# Side-chain replacements in a minibinder against YciE

The target is the ferritin-like metal-binding protein YciE from Sphingomonadaceae.

Target sequence: MSKAAYMEWYKAGSHAVRSACEQGVAAASKAEQHFTDSDGKTLAGDGRTMLEQHQKAFVGFLGDIGEQPNDFVDQIMKGIGEGVGLSLEAAEEPEIVDVALVTGEQTGLHYFIAAYGAHGAAAKALGMPAHAETLEQMIEECHALDRRYTEVAEASVNPAAAA

Starting binder sequence: MDLDELLRRIEEAESSAEAFRLAREFAGIVNSSPAYGIAALAGLYDKAPEEKRPRVYGLLYRFVSKFVEELEERRRRRQ

Folding the sequences together gives this model.
């Protein structure tokens, strides 16, 4: 892959992941509204705030490479939303809805970890180590929130669904 | 099964459901919903050696995109 082709991939990826963060903010906002479990509500709100900051970081990345946000819609986060929607349609009890919401939020977090990782590797190779450093911090934030979701699931959400 | 064999089998998958199933089985995930399949594929990224991470990300992209296409086709057929 030529460096010019890699830079074009990086530009396209920057637009895609900014869109994914925007979609993630909307999904986290809905999750915050629908959680019955109070710790789940708190985590969804924290996730919304985190993704608002991650979206701003990508607007900054775009600016650094001479781009502006556009109307591109990331298909990966859209697919995650479709999958979560199917799980929510099947959930008939508030406790099962909470399980589906945890699953959906953690699925999105795993996607962000992978997307930020791939983007950061490209940033290093393309001579933008500041972007790579920011993406590494964002990855750690996703890992931390993912661990908190696991703790809440084990402590309250999953036991409530099994009761 | 090791990671290389898993990735080879996922690369050969003809549907999102097949790819998701392979990822879930490798991760020991019992729930068969598409969301768990996507999570299993995305989770492979962290578990993979750095040199294999681009391959894992490509598979994640490919099969989630295929999942979206399959859902859109299903909706068109219902119209």
């Amino acid at each position: 892959m030529s460096k010019a082709a890699y830079m074009e991939w990086y530009k396209a990826g920057s637009h895609a992941v900014r869109s994914a963060c925007e979609q993630g903010v909307a999904a986290a906002s809905k999750a915050e509204q629908h959680f019955t479990d109070s710790d789940g509500k708190t985590l969804a709100g924290d996730g919304r705030t985190m993704l608002e900051q991650h979206q701003k970081a990508f607007v900054g990345f775009l600016g650094d490479i001479g781009e502006q946000p556009n109307d591109f819609v990331d298909q990966i986060m859209k697919g995650i939303g479709e999958g979560v929607g199917l799980s929510l349609e099947a959930a008939e009890e508030p406790e099962i809805v909470d399980v589906a919401l945890v699953t959906g939020e953690q699925t999105g977090l795993h996607y962000f970890i992978a997307a930020y990782g791939a983007h950061g590797a490209a940033a290093k190779a393309l001579g933008m180590p500041a972007h790579a450093e920011t993406l590494e911090q964002m990855i750690e934030e996703c890992h931390a929130l993912d661990r908190r979701y696991t703790e809440v699931a084990e402590a309250s959400v999953n036991p409530a669904a099994a009761a | 099964m090791d990671l290389d064999e898993l990735l080879r089998r996922i690369e050969e998958a003809e549907s999102s459901a097949e790819a998701f199933r392979l990822a879930r089985e490798f991760a020991g995930i019992v729930n068969s919903s598409p969301a768990y399949g996507i999570a299993a594929l995305a989770g492979l990224y962290d578990k993979a050696p750095e040199e294999k991470r681009p391959r894992v990300y490509g598979l994640l992209y490919r099969f989630v995109s295929k999942f979206v296409e399959e859902l859109e086709e299903r909706r068109r057929r219902r119209q």

Every structure and effect reported here comes from computational prediction, not measurement.

## The helix 3 and helix 4 contact surface

Round 1 changes binder alanine 42 to isoleucine, and the predicted call is much better. On helix 3, Ala42 touches only target His110, whereas Ile42 also reaches Tyr111. The larger hydrophobic side chain probably fills space beside these rings.

Other contacts shift too. Binder Ala35, Ile38 and Tyr57 gain contact with target Gly83, Gly79 and Ile76, respectively. Binder Ile38 leaves target Thr107, and binder Tyr45 loses its contact with Gly117 and its hydrogen bond to the Ala118 backbone. This design becomes the parent sequence, the basis for the next comparison.

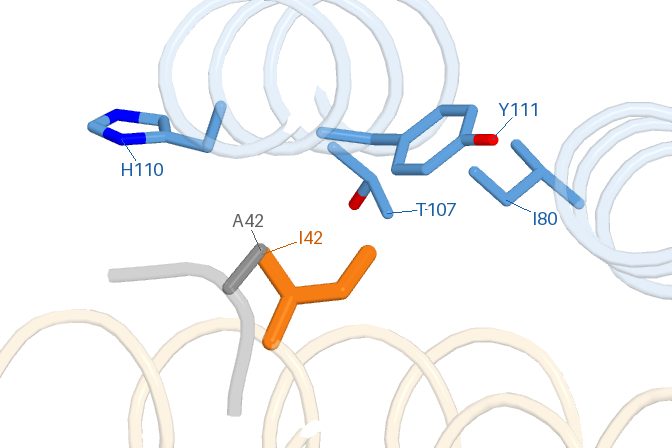
Alanine 42 (gray) to isoleucine (orange), with target Ile80, Thr107, His110 and Tyr111 in blue. Throughout, dashed lines are the polar contacts of just the one model drawn; a bond that most other predictions lack is treated as absent in the text.

In round 2, the binder bearing phenylalanine 67 to isoleucine is predicted to fall far short of the parent sequence. The helix 4 phenylalanine lies against target Gly79, Glu82, Gly83 and Leu86. Glycines leave a helix backbone exposed, which plausibly suits a flat ring. With isoleucine the complex cannot be placed reliably, so its contacts are unknown. Phe67 stays.

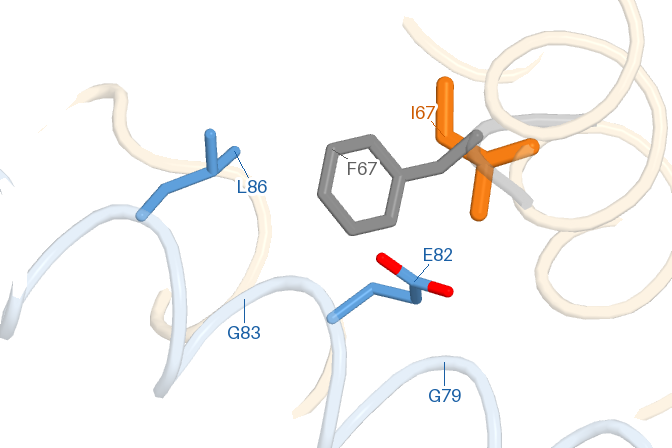
Phenylalanine 67 to isoleucine, with target Gly79, Glu82, Gly83 and Leu86.

The predicted effect of round 3, tyrosine 57 to arginine, is much weaker binding. Tyr57, on binder helix 4, rests against target Ile76, while the arginine meets target Trp9 instead. A flexible, charged side chain appears to be a poor substitute for a ring on this nonpolar surface, and Tyr57 is kept.

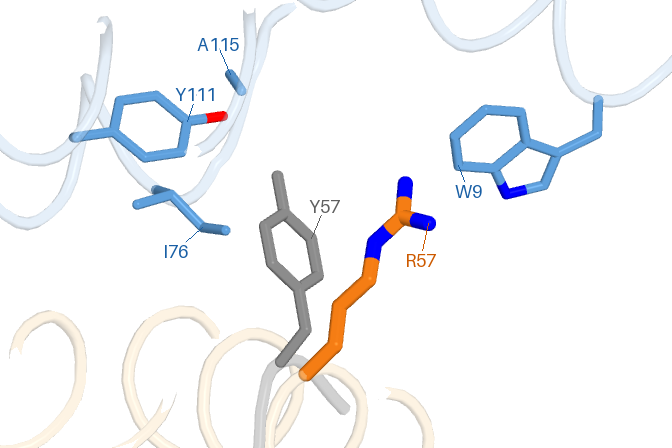
Tyrosine 57 to arginine, with target Trp9, Ile76, Tyr111 and Ala115.

Introducing valine 64 to serine in round 4 increases the binder's predicted affinity. Val64, on helix 4, touches target Ile76 and Gly79, and serine retains only Ile76. The contacts do not explain the gain, although a smaller residue may let the helices settle together more easily. Ser64 joins Ile42 in the parent sequence.

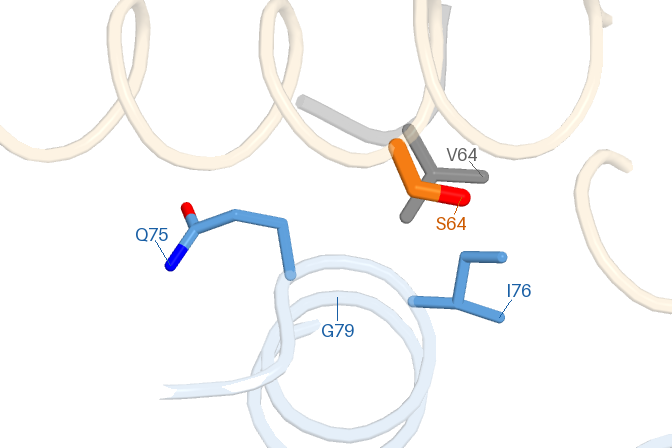
Valine 64 to serine, with target Gln75, Ile76 and Gly79.

## Around target His110 and Tyr111

Round 5 changes aspartate 46 to glutamate, and the predicted call is no real difference. In the parent sequence, this helix 3 aspartate has no persistent target contact. The longer glutamate lies against target His110 and hydrogen-bonds to it, but competition from water may cancel the benefit. The replacement is not adopted.

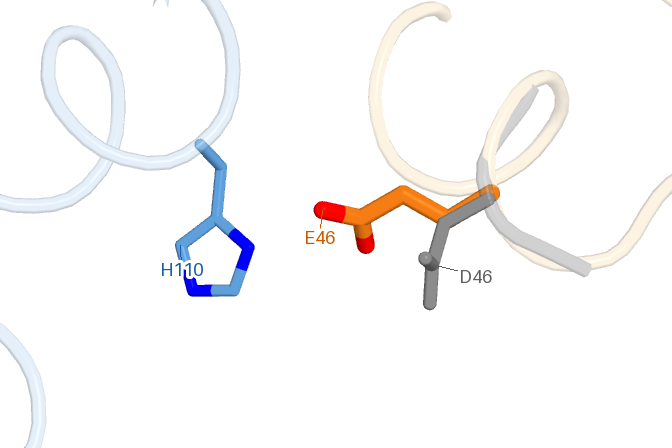
Aspartate 46 to glutamate, with target His110.

In round 6, the binder bearing isoleucine 42 to alanine is predicted to do far worse than the parent sequence. Alanine keeps target His110 but loses Tyr111, while binder Ala35 and Tyr57 part from target Gly83 and Ile76. Binder Ile38 returns to target Thr107, and Tyr45 again contacts Ala118 and bonds to its backbone, without making up the loss. Ile42 therefore appears to matter with Ser64 present too, and it remains.

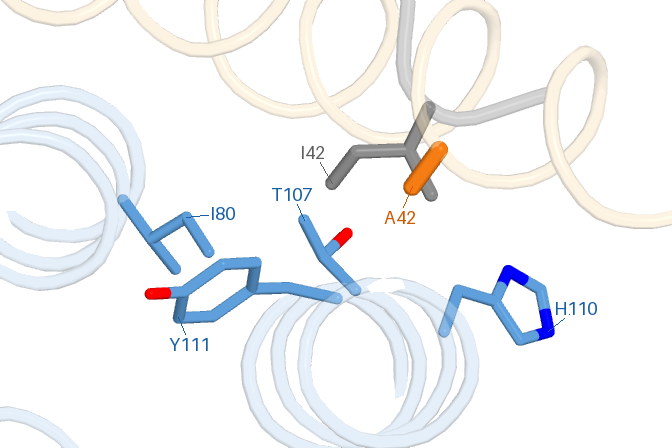
Isoleucine 42 to alanine, with target Ile80, Thr107, His110 and Tyr111.

Round 7 repeats tyrosine 57 to arginine, now alongside Ser64, and the computed effect is again much weaker binding. The tyrosine here spans target Ile76 and Ala115, while the arginine variant yields no dependable binding geometry. This agrees with a preference for an uncharged ring, and the parent sequence is unchanged.

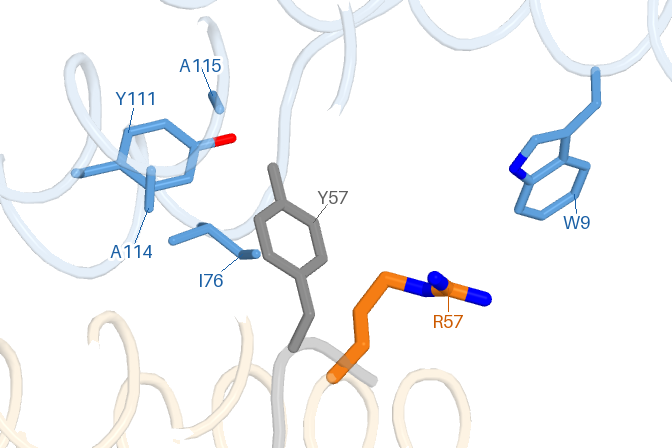
Tyrosine 57 to arginine, with target Trp9, Ile76, Tyr111, Ala114 and Ala115.

## The margins of the interface

Introducing serine 32 to proline in round 8 leaves predicted affinity essentially unchanged. The position lies in a binder loop, and neither residue makes lasting contact with the target. The loop seems to tolerate proline's restricted backbone without benefiting from it, so serine is kept.

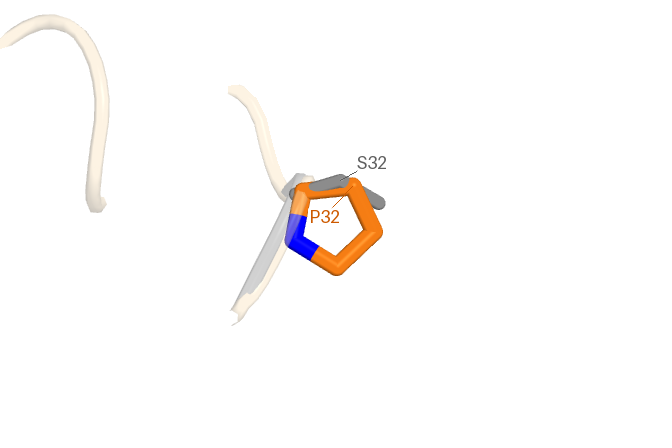
Serine 32 to proline, with no target residue close enough to be drawn.

Round 9 changes leucine 71 to isoleucine, and the predicted call is about even. Leu71, on helix 4, sits against target Glu82 and Leu86, which isoleucine only grazes. Close packing here apparently contributes little. The parent sequence retains leucine.

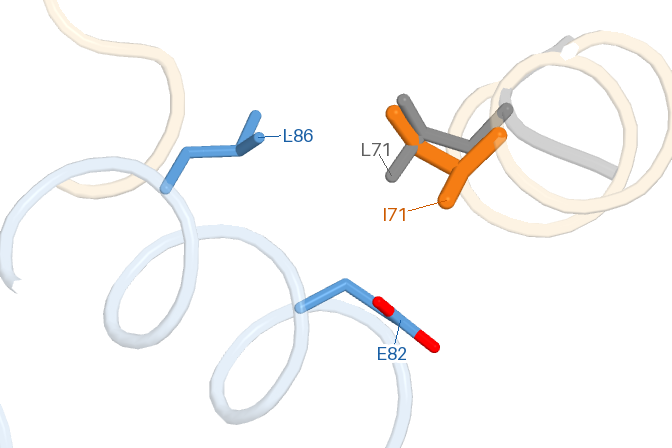
Leucine 71 to isoleucine, with target Glu82 and Leu86.

In round 10, the binder bearing alanine 27 to methionine is predicted to perform like the parent sequence. Neither side chain engages the target consistently from this position on helix 2, so the added hydrophobic bulk presumably has nothing there to cover. Alanine remains.

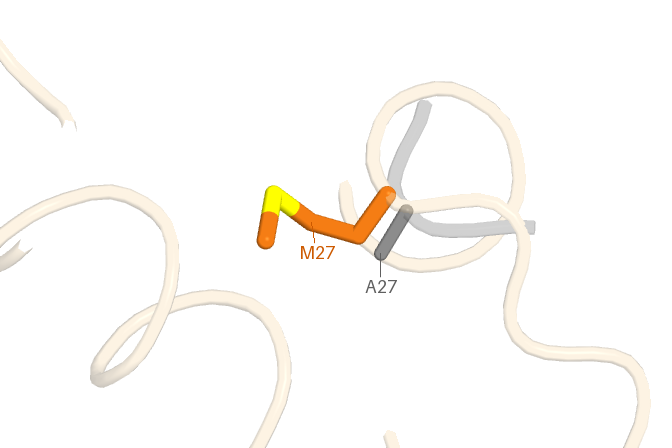
Alanine 27 to methionine, with no target residue close enough to be drawn.

## Helix 3 against target His110 to Ala114

The expected effect of round 11, tyrosine 45 to serine, is weaker binding. Binder Tyr45 covers target Ala114, which serine hardly reaches. Binder Tyr57 gains contact with target Tyr111, but this does not appear to offset the lost ring. The replacement is dropped.

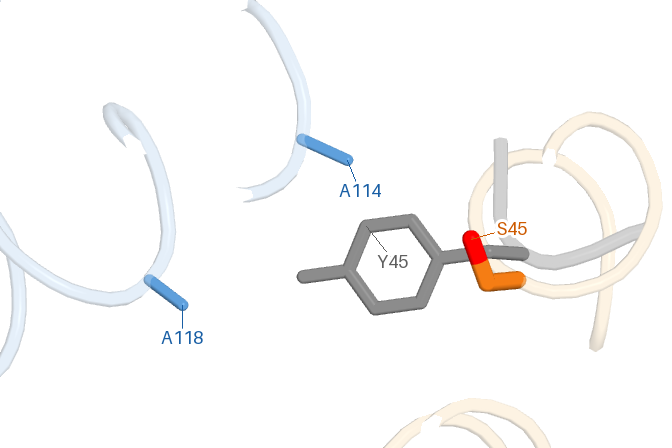
Tyrosine 45 to serine, with target Ala114 and Ala118.

Introducing isoleucine 42 to methionine in round 12 lowers predicted affinity. Methionine still touches target His110 and Tyr111. In addition, binder Asp46 gains a hydrogen bond to His110 and binder Tyr57 meets Tyr111, so the contacts alone do not account for the decline. Isoleucine, which is kept, may offer a better balance, being larger than alanine and less flexible than methionine.

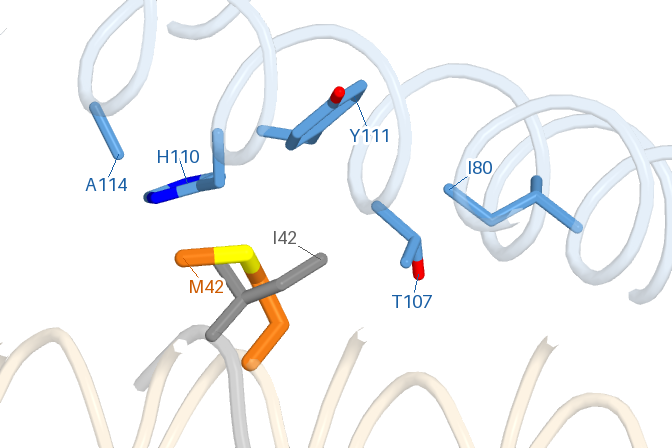
Isoleucine 42 to methionine, with target Ile80, Thr107, His110, Tyr111 and Ala114.

Round 13 changes tyrosine 45 to glutamine, and the predicted call is worse. Although longer than serine, glutamine also only brushes target Ala114. Together these variants suggest that the small nonpolar alanine is better covered by a broad ring than by a polar, nonaromatic side chain. Tyr45 stays.

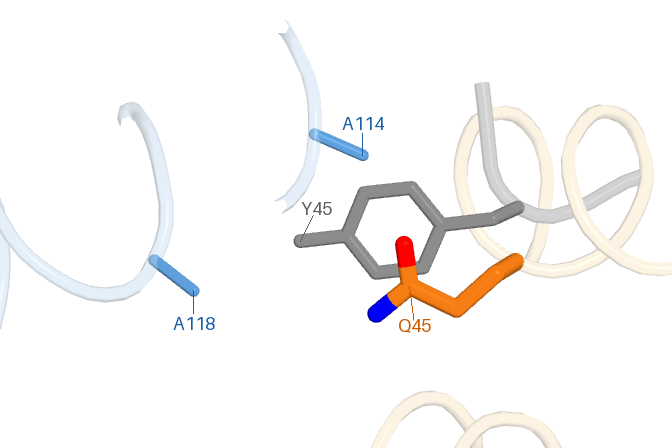
Tyrosine 45 to glutamine, with target Ala114 and Ala118.

## Helix 4 against target Ile76 to Leu86

In round 14, the binder bearing phenylalanine 67 to methionine is predicted to trail the parent sequence by a wide margin. Methionine holds on to target Gly79 and Glu82 but loses Gly83 and Leu86. Taken with the isoleucine variant, this implies that hydrophobicity is not enough and that the ring's breadth matters. Phe67 is retained.

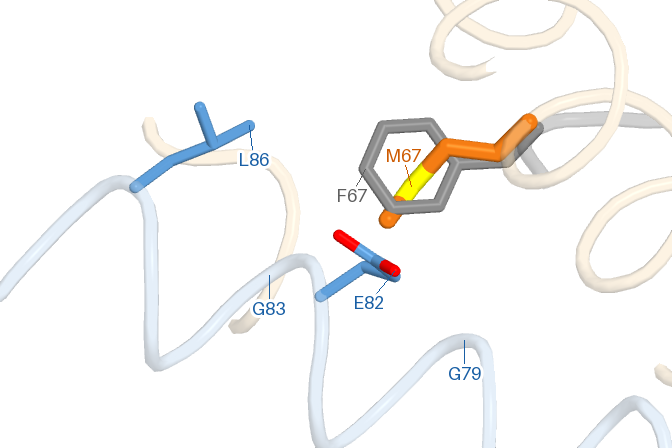
Phenylalanine 67 to methionine, with target Gly79, Glu82, Gly83 and Leu86.

The predicted effect of round 15, tyrosine 57 to isoleucine, is weaker binding. Tyrosine bridges target Ile76 and Ala115, whereas isoleucine makes only glancing contact with Ile76. The penalty is smaller than with arginine, perhaps because isoleucine suits the nonpolar surface but lacks the reach. The tyrosine is kept.

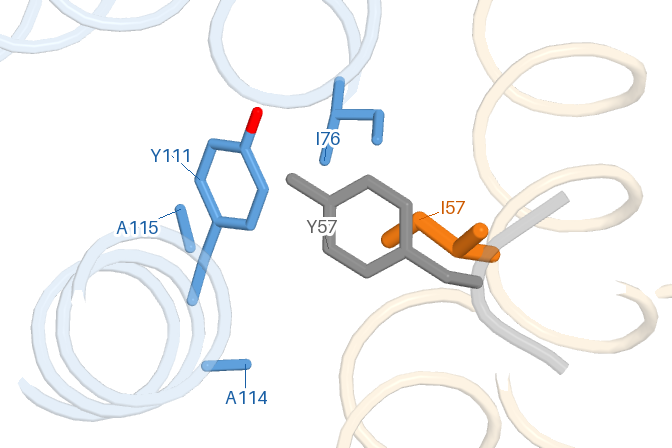
Tyrosine 57 to isoleucine, with target Ile76, Tyr111, Ala114 and Ala115.

Introducing glutamate 72 to aspartate in round 16 leaves predicted affinity about the same. Binder Glu72 forms a salt bridge with target Lys78, which the shorter aspartate does not sustain. The bridge seems to add little, as is common for charge pairs exposed to water. The replacement is not carried forward.

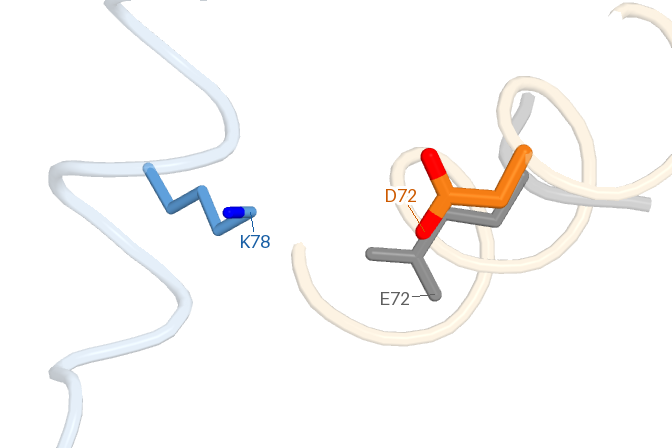
Glutamate 72 to aspartate, with target Lys78.

## The interface as a whole

The best design combines alanine 42 to isoleucine with valine 64 to serine. It is predicted to bind far better than the starting binder, and its interface is modelled with confidence.

Final binder sequence: MDLDELLRRIEEAESSAEAFRLAREFAGIVNSSPAYGIAALIGLYDKAPEEKRPRVYGLLYRFSSKFVEELEERRRRRQ

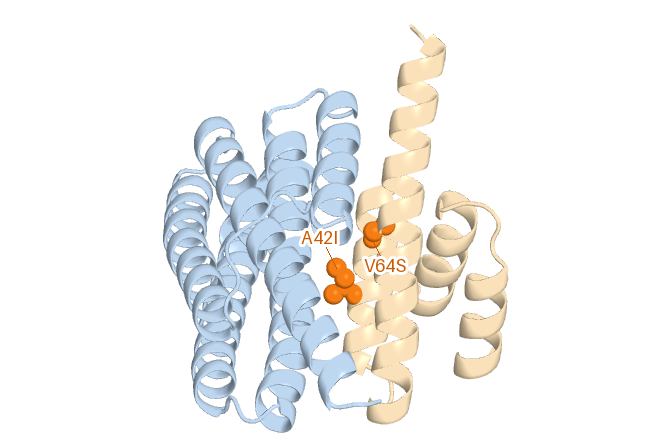
The whole final complex, with the target pale blue, the binder pale orange and the side chains that differ from the start as orange spheres.

The predictions favor a binder that covers the target's helices with well-fitted hydrophobic and aromatic side chains. Binder position 42 does best with isoleucine against target His110 and Tyr111. Rings are preferred at binder Phe67 over target Gly79, Glu82, Gly83 and Leu86, at Tyr57 across Ile76 and Ala115, and at Tyr45 over Ala114. At position 64, beside target Ile76, the small serine is favored over valine.

The predictions argue most strongly against alanine at 42, arginine at 57, and isoleucine or methionine at 67. Methionine at 42, serine or glutamine at 45, and isoleucine at 57 are also best avoided. The replacements tried at binder positions 27, 32, 46, 71 and 72 make little computed difference, even when they add a hydrogen bond or remove a salt bridge.